Fitting a nanobody to a bacterial Imm33-like protein

How does a binder cover greasy side chains while also satisfying the charges beside them? That is the problem on this bacterial Imm33-like domain-containing protein, where strands and loops mix aromatic and aliphatic residues with acids, histidines and an arginine. All structures and binding outcomes here come from a computer model, not from measurement.

Target sequence: MTQPVLLGASRSIIDGSAEWPIHGLRHRAEGQTSGWYVWSGELSDADDFFQPWHHEHFLEQWPELAHLLDLPPGSRFLVAPGHEDHWEDPALLDV

Starting nanobody: QVQLVESGGGLVQPRGSLRLSCAASGFTVSDYSMSWYRQAPGKEREMVSTIFRKGDFTNYSDSVKGRFTISRDNAKNTVYLHMNSLKPEDTAVYYCNADDDPKIPWGQGTQVTVSS

Predicted structure:
Amino acid sequence: MTQPVLLGASRSIIDGSAEWPIHGLRHRAEGQTSGWYVWSGELSDADDFFQPWHHEHFLEQWPELAHLLDLPPGSRFLVAPGHEDHWEDPALLDV
Amino acid sequence: QVQLVESGGGLVQPRGSLRLSCAASGFTVSDYSMSWYRQAPGKEREMVSTIFRKGDFTNYSDSVKGRFTISRDNAKNTVYLHMNSLKPEDTAVYYCNADDDPKIPWGQGTQVTVSS
Repeated sequence: MTQPVLLGASRSIIDGSAEWPIHGLRHRAEGQTSGWYVWSGELSDADDFFQPWHHEHFLEQWPELAHLLDLPPGSRFLVAPGHEDHWEDPALLDV
Repeated sequence: QVQLVESGGGLVQPRGSLRLSCAASGFTVSDYSMSWYRQAPGKEREMVSTIFRKGDFTNYSDSVKGRFTISRDNAKNTVYLHMNSLKPEDTAVYYCNADDDPKIPWGQGTQVTVSS
């Protein structure tokens, strides 16, 4: 399998301007997506809030978050330097 | 009904101090990481500080680090923001929020105005 895996990331995550804490949530994987959505600051429902981004590029920019991508679908995380929290939210698995 | 109510804002001179309160009803603040945000006129709402539900670990934006302190009083179901060394740039409406949970609506906020 040589196709890249995608996640959704907010603009500030992609351009490196994000301030802590960083949030994540994971839906079921679909097609080329892992189901991950990662952002900083206020969550928005705007259509362009999340942009598709390769896992490889995310890991290069945010290596300290790499282990969190192993969490299963239905997971949430909130992290800052020196502290991390994650939990399950079953509603993330419902359409 | 789930509600967040911010209070304690006002007009203050530069280098002054204020203490903001965020009273929660309908849910328990200690079950959530709680954040203060602020919104200046014409700008997007930006994160100021977060207190994590686990261990009361705190985080601050670079713009307020060393000047503001977030705390939580579980007995009063209330989150506080102690603001010291205030600057005109801190002028904004301040809001508290719970983990960006859509089931917990934003409050009306409290206005902080630092005279220039």

Numbering runs sequentially along each chain, not by an antibody scheme. Mutations are always in the binder, and each trial is compared with the parent sequence, the best design so far.

1. Q: In CDR2, R53 forms a salt bridge with target D85 and rests on W87. What does R53H do? A: The mutant is predicted to bind more weakly, so R53 stays. Histidine only grazes D85, although binder F52 now meets that residue. A shorter, mostly neutral side chain probably cannot replace arginine's charge pairing.

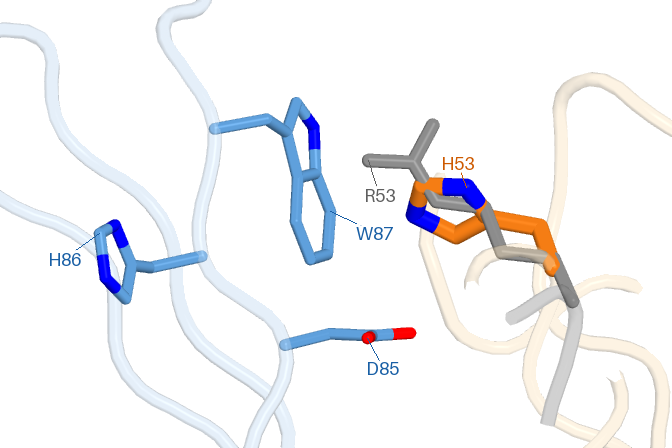
R53H beside target D85, H86 and W87, with the old side chain gray, the new one orange and the target's residues blue. The close-ups each come from a single predicted structure, whose polar contacts are dashed; the text goes by what most predictions agree on, which may be fewer bonds.

2. Q: D99, in CDR3, makes a backbone hydrogen bond to target R76. How does D99P fare? A: It comes out behind in the prediction and is dropped. Proline lies against target H23, and binder D100 gains a hydrogen bond to H23, but position 99 loses its link to R76. That exchange seems unfavorable in this sequence.

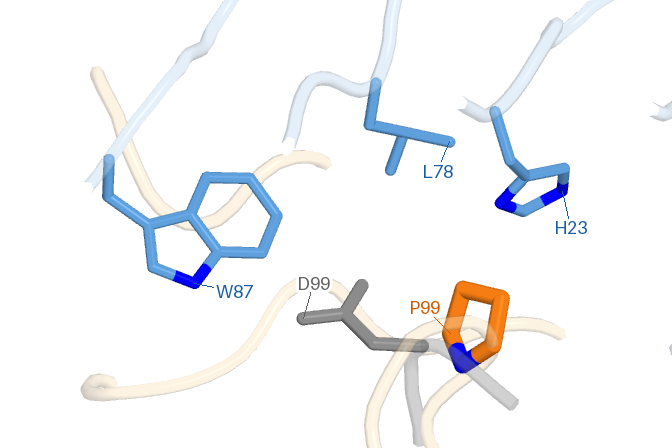
D99P with target H23, L78 and W87.

3. Q: S33 in CDR1 brushes target L78, F57 in CDR2 lies against H83, and D99 still bonds to R76. What if S33P, F57Y and D99P come together? A: This design is predicted to bind more tightly and becomes the parent sequence. The pose shifts: P33 covers L78 and W87, Y57 spans P21, A80 and H83, and P99 meets H23. Binder D56 now hydrogen-bonds to H83, while K54 stops doing so. Broader nonpolar packing may explain the gain, but no single mutation can claim it, and D99P alone was a setback.

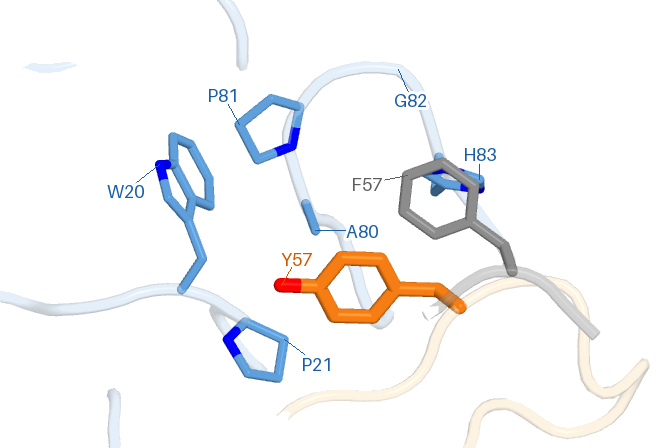
F57Y with target W20, P21, A80 and H83.

4. Q: F52, in CDR2, sits against target P21, L78, V79 and H83. What follows from adding a hydroxyl with F52Y? A: The mutant is far less likely to bind, by the model, and F52 is retained. No reliable pose emerges, so there are no new contacts to read. Plausibly this largely nonpolar patch has neither room nor a partner for the hydroxyl.

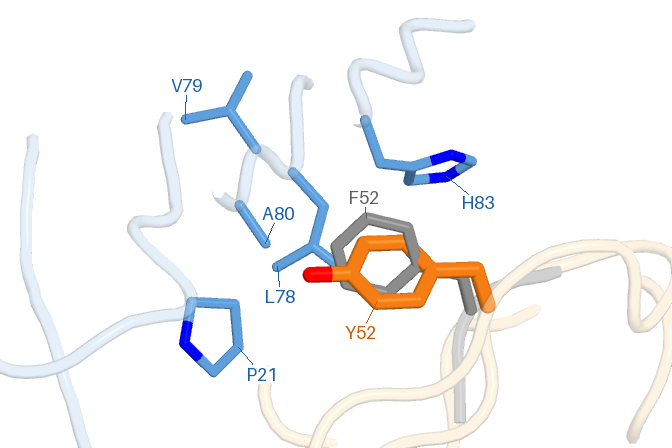
F52Y with target P21, L78, V79, A80 and H83.

5. Q: P102, in CDR3, hardly reaches target L43. What happens with P102L? A: It comes out ahead in the prediction and joins the parent sequence. Leucine nestles against L43 and D45. Binder D100 gives up its contacts with H23 and forms a salt bridge with R76, while binder K103 no longer sits near that like-charged arginine. Longer hydrophobic reach and better charge placement may both contribute.

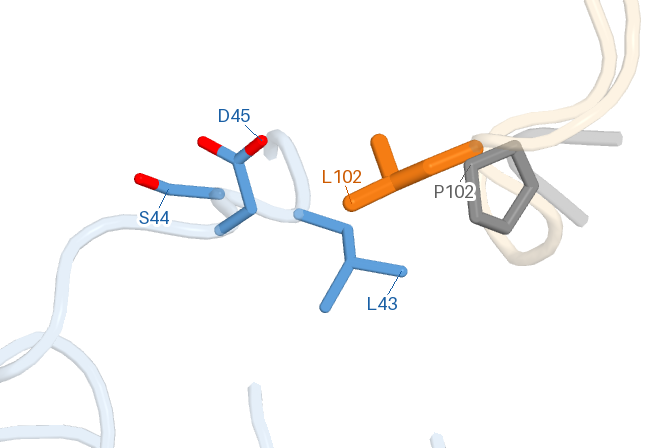
P102L with target L43, S44 and D45.

6. Q: Next door, D101 only skims target L43 and R76. Does D101T change anything? A: Predicted binding is tighter, and T101 is carried forward. Threonine touches the target just as lightly, but binder P99 gains a backbone-to-backbone hydrogen bond with L43. The benefit is probably indirect, through how the loop sits.

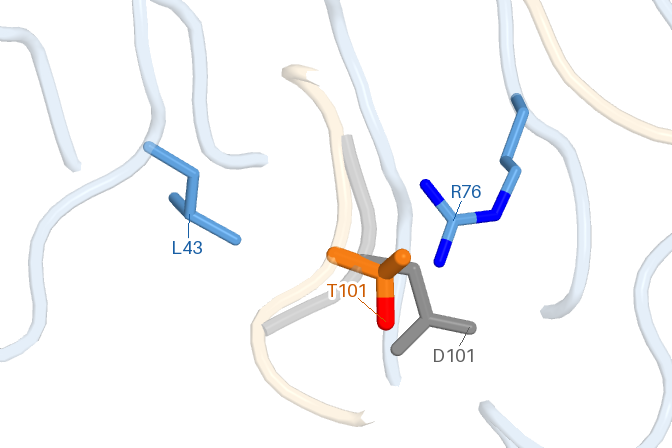
D101T with target L43 and R76.

7. Q: P99 now leans on target H23 and bonds to the L43 backbone. What is the effect of P99L? A: The mutant is predicted to bind much more weakly, so proline remains. Leucine touches H23 and adds L78, yet its position loses the L43 bond, and binder N59 leaves P21. Proline's rigid ring may hold a shape that suits this version of the loop, though it did not help the starting one.

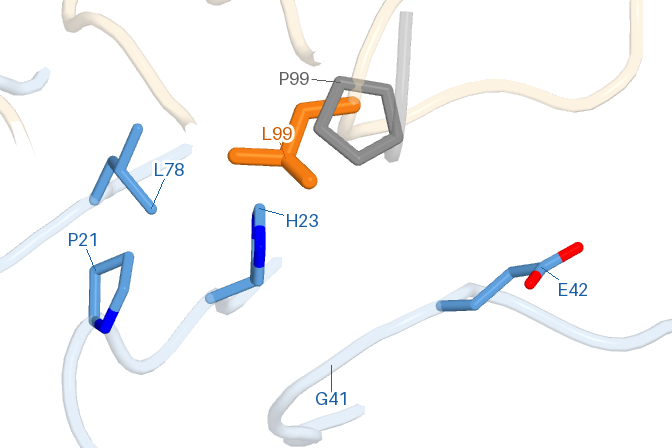
P99L with target P21, H23, G41, E42 and L78.

8. Q: P33 covers target L78 and W87, T101 skims L43 and R76, and L102 meets L43 and D45. How do P33V, T101I and L102I perform together? A: They fall far behind in the prediction, and none is kept. V33 holds L78 but loses W87, I101 remains peripheral, and I102 trades D45 for S44. Binder Y57 also leaves P21. These beta-branched side chains may fit less well, but the blame cannot be divided.

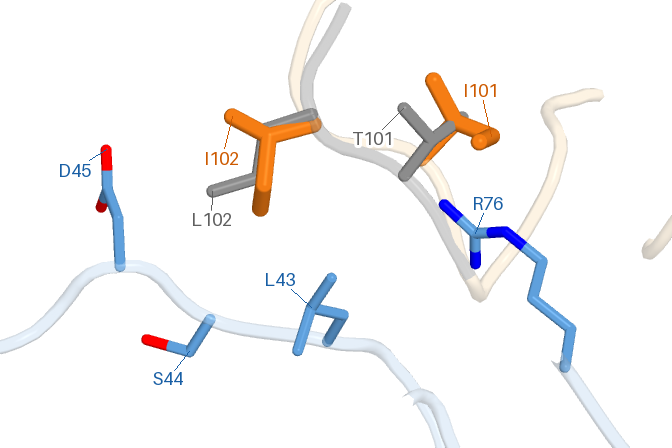
L102I and T101I with target L43, S44, D45 and R76.

9. Q: D31, in CDR1, has only a glancing contact with target W87. What about D31T? A: Predicted binding is about the same, and the parent sequence stands. Threonine is equally distant, suggesting that this charge matters little at the interface's edge.

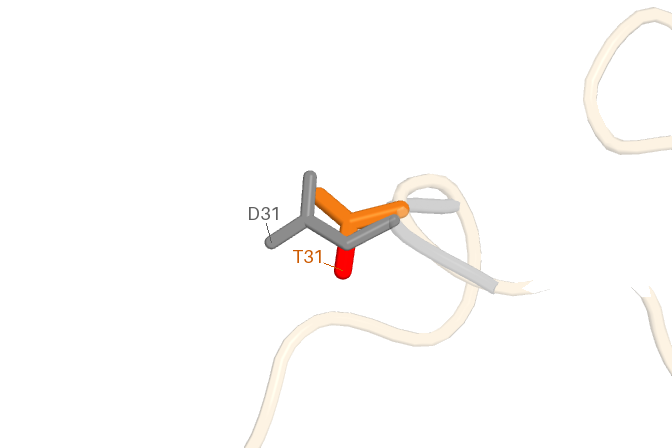
D31T, with no target residue close enough to be drawn.

10. Q: D100 rests on target W39 and holds R76 by a salt bridge and a backbone hydrogen bond. T101 skims L43 and R76, and L102 meets L43 and D45. What comes of D100Q, T101F and L102Y? A: By the model, this design is much less likely to bind, and it is discarded. It has no dependable pose. Lost charge pairing or crowding by the new rings could be responsible.

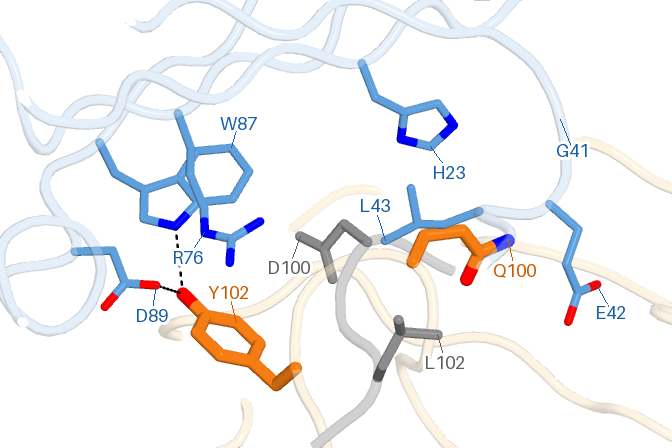
D100Q and L102Y with target H23, E42, L43, R76 and W87.

11. Q: R53 still pairs with target D85 and rests on W87. How does the hydrophobic mutation R53L compare? A: It is predicted to bind more weakly and is set aside. Leucine keeps the W87 contact, and positions 53 and 54 make backbone hydrogen bonds to D85. However, the salt bridge disappears, as does binder D56's bond to H83. Neutral hydrogen bonds apparently do not make up the difference.

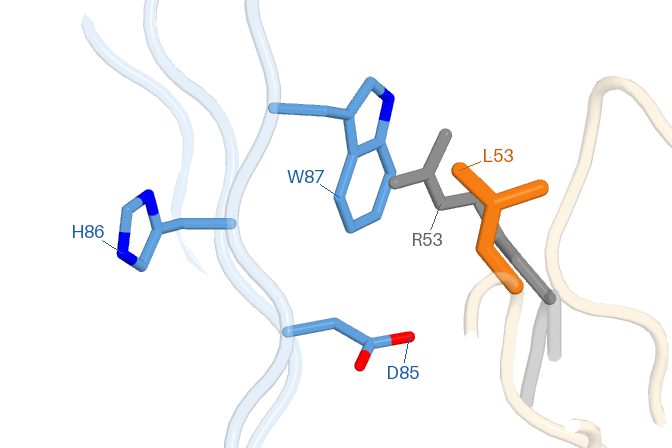
R53L with target D85, H86 and W87.

12. Q: Against the same target residues, D85 and W87, what does the differently branched R53I give? A: The prediction puts it behind, and arginine stays. Isoleucine reproduces leucine's contacts and losses. Histidine, leucine and isoleucine all lack the salt bridge, which points to positive charge with long reach as the useful feature.

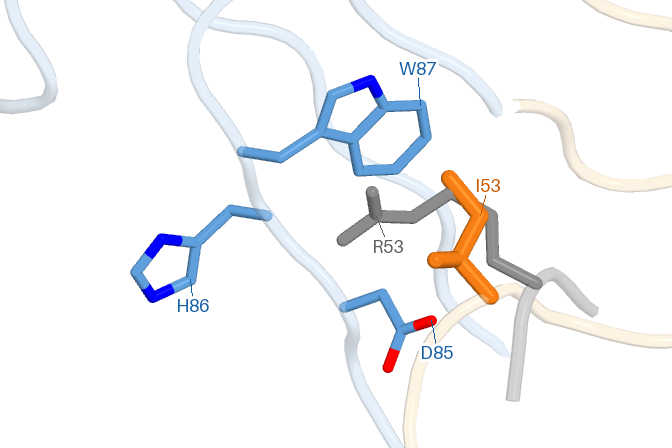
R53I with target D85, H86 and W87.

13. Q: F52 covers target P21, L78, V79 and H83, D56 in CDR2 hydrogen-bonds to H83, and D100 engages W39 and R76. What do F52E, D56H and D100Q do together? A: The combination is less likely to bind, by the model, and is not adopted. E52 keeps only H83 and puts negative charge near D85, while H56 scarcely reaches H83. Q100 hydrogen-bonds to H23, R76 and the F77 backbone, but forms no salt bridge. Its new bonds seem not to offset the combined losses.

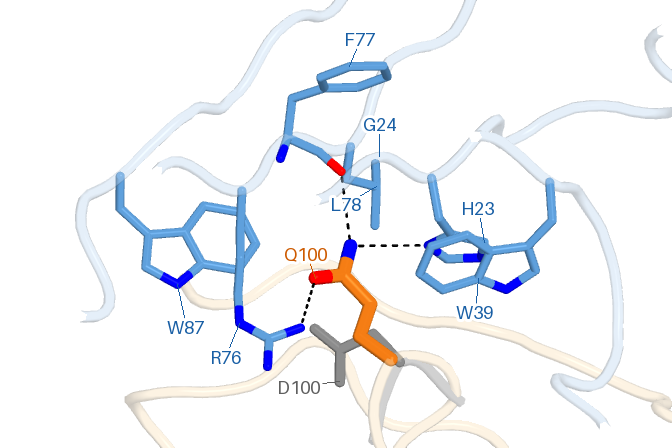
D100Q with target H23, W39, R76, F77 and W87.

14. Q: D100 lies on target W39 and pairs with R76. What does D100L do alone? A: Predicted binding is far weaker, so D100 remains. Leucine contacts H23, W39, R76 and W87 and preserves the backbone bond to R76. The salt bridge goes, along with the bonds from binder D56 to H83 and P99 to L43. Extra hydrophobic contact appears a poor substitute for a polar partner to R76.

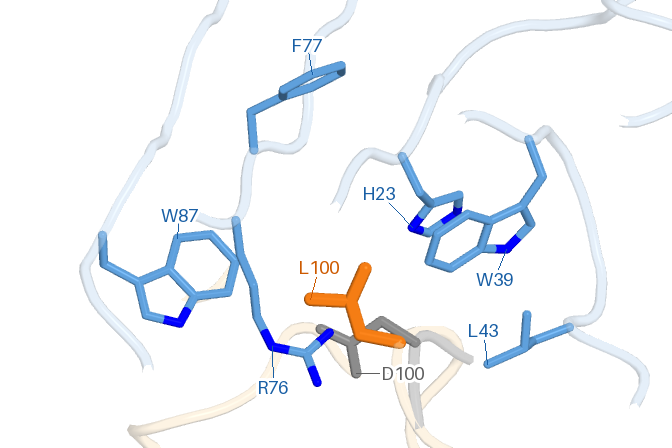
D100L with target H23, W39, R76 and W87.

15. Q: D56 touches the target through its hydrogen bond to H83. What is the result of D56I? A: It comes out far behind in the prediction and is dropped. Isoleucine finds no lasting contact, and binder F52 and Y57 both leave P21, although K54 gains a salt bridge with D85. Aspartate probably helps seat all of CDR2 through H83.

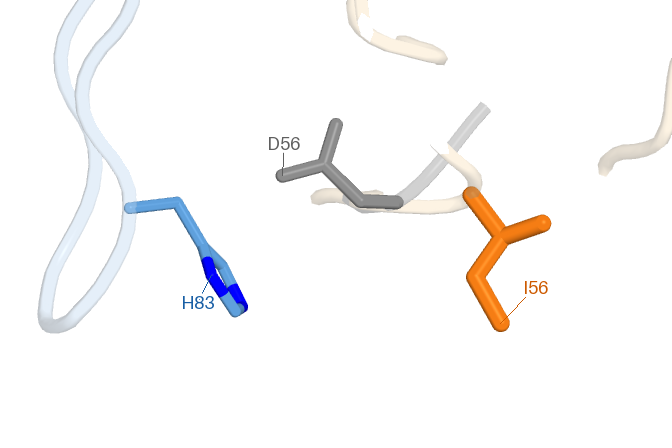
D56I with target H83.

16. Q: Y57 spans target P21, A80 and H83. How does Y57K fare? A: The mutant is predicted to bind more weakly, and tyrosine is kept. Lysine reaches only H83, and binder D56 loses its bond to that residue. A thin, flexible chain likely covers this patch less well than a flat ring.

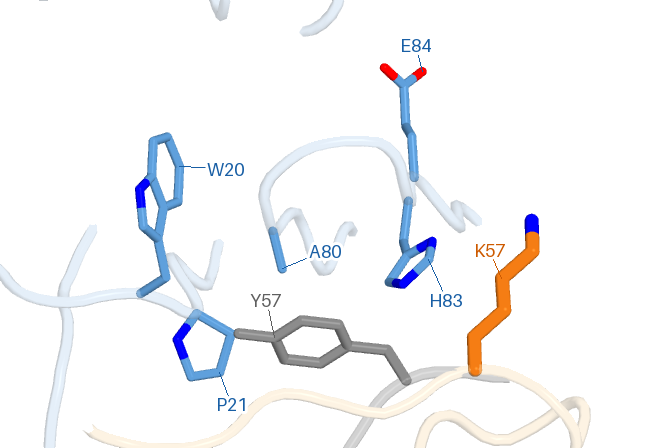
Y57K with target P21, A80, H83 and E84.

17. Q: In CDR2, R53 engages target D85 and W87, K54 brushes D85, and N59 lies on P21. What follows from R53E, K54H and N59F? A: The model finds this design far less likely to bind, and the parent sequence is unchanged. E53 retains only W87, H54 meets D85 and W87, and F59 spreads over W20, P21 and A80. Framework residues Y37 and M47 lose their contacts with target E42. Reversing the charge near D85 is a plausible cause, though it is not tested alone.

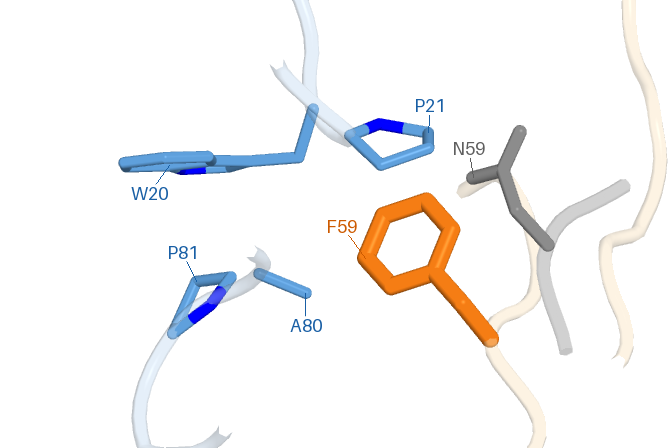
N59F with target W20, P21, A80 and P81.

18. Q: Y57 covers target P21, A80 and H83, D100 engages W39 and R76, and L102 meets L43 and D45. What happens with Y57D, D100Y and L102F? A: The design is predicted to bind far more weakly and is discarded. The model cannot place it with confidence. Removing a ring from CDR2, removing R76's charge partner and enlarging CDR3 could each contribute.

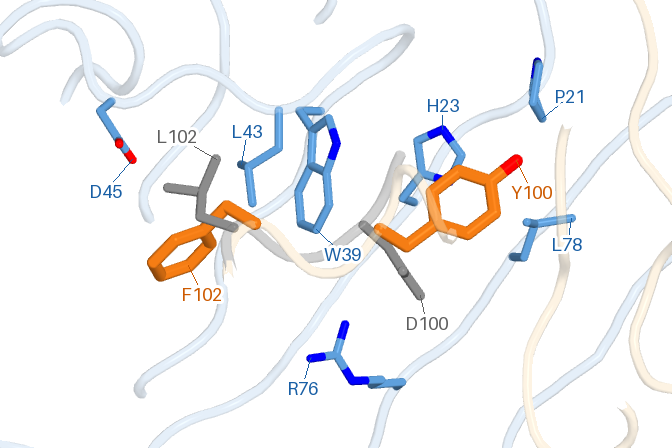
D100Y and L102F with target H23, W39, L43, D45 and R76.

19. Q: D31 still just grazes target W87. What does its neutral counterpart bring in D31N? A: It comes out roughly level in the prediction, so D31 stays. Asparagine also barely reaches W87. Like threonine, it suggests that this position tolerates small polar side chains.

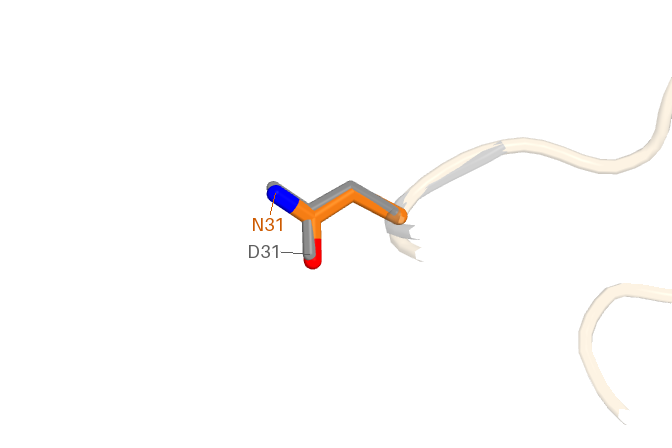
D31N, with no target residue near enough to be drawn.

The best design overall comes from trial 6 and carries S33P, F57Y, D99P, D101T and P102L. It is far ahead of the starting nanobody in predicted binding, and its interface is modelled with confidence.

Final sequence: QVQLVESGGGLVQPRGSLRLSCAASGFTVSDYPMSWYRQAPGKEREMVSTIFRKGDYTNYSDSVKGRFTISRDNAKNTVYLHMNSLKPEDTAVYYCNAPDTLKIPWGQGTQVTVSS

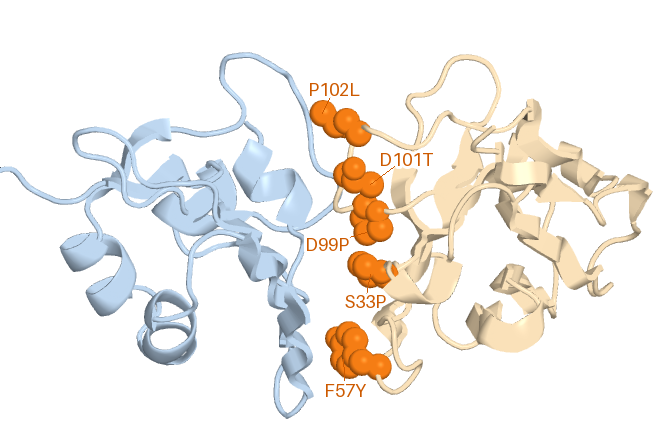
The whole final complex, with the target pale blue, the binder pale orange and the side chains that differ from the start as orange spheres.

So what does this target want? The predictions favor a nonpolar center held by well-placed polar contacts. Binder F52 and Y57 supply rings for the target patch running from P21 to L78, V79, A80 and H83. P33 covers L78 and W87, though its contribution is never isolated. Around them, R53 supplies positive charge for target D85, D100 negative charge for R76, and D56 a hydrogen bond for H83. Framework R45 pairs with target E42, with Y37 and M47 alongside, but these positions are untested.

In CDR3, the predictions favor leucine at 102 against target L43, threonine over aspartate at 101 and, in this setting, proline at 99. Position 31 appears permissive. They disfavor a hydroxyl on the ring at 52, lysine at 57, leucine at 99, and hydrophobic replacements at 53, 56 or 100, even when those create new contacts.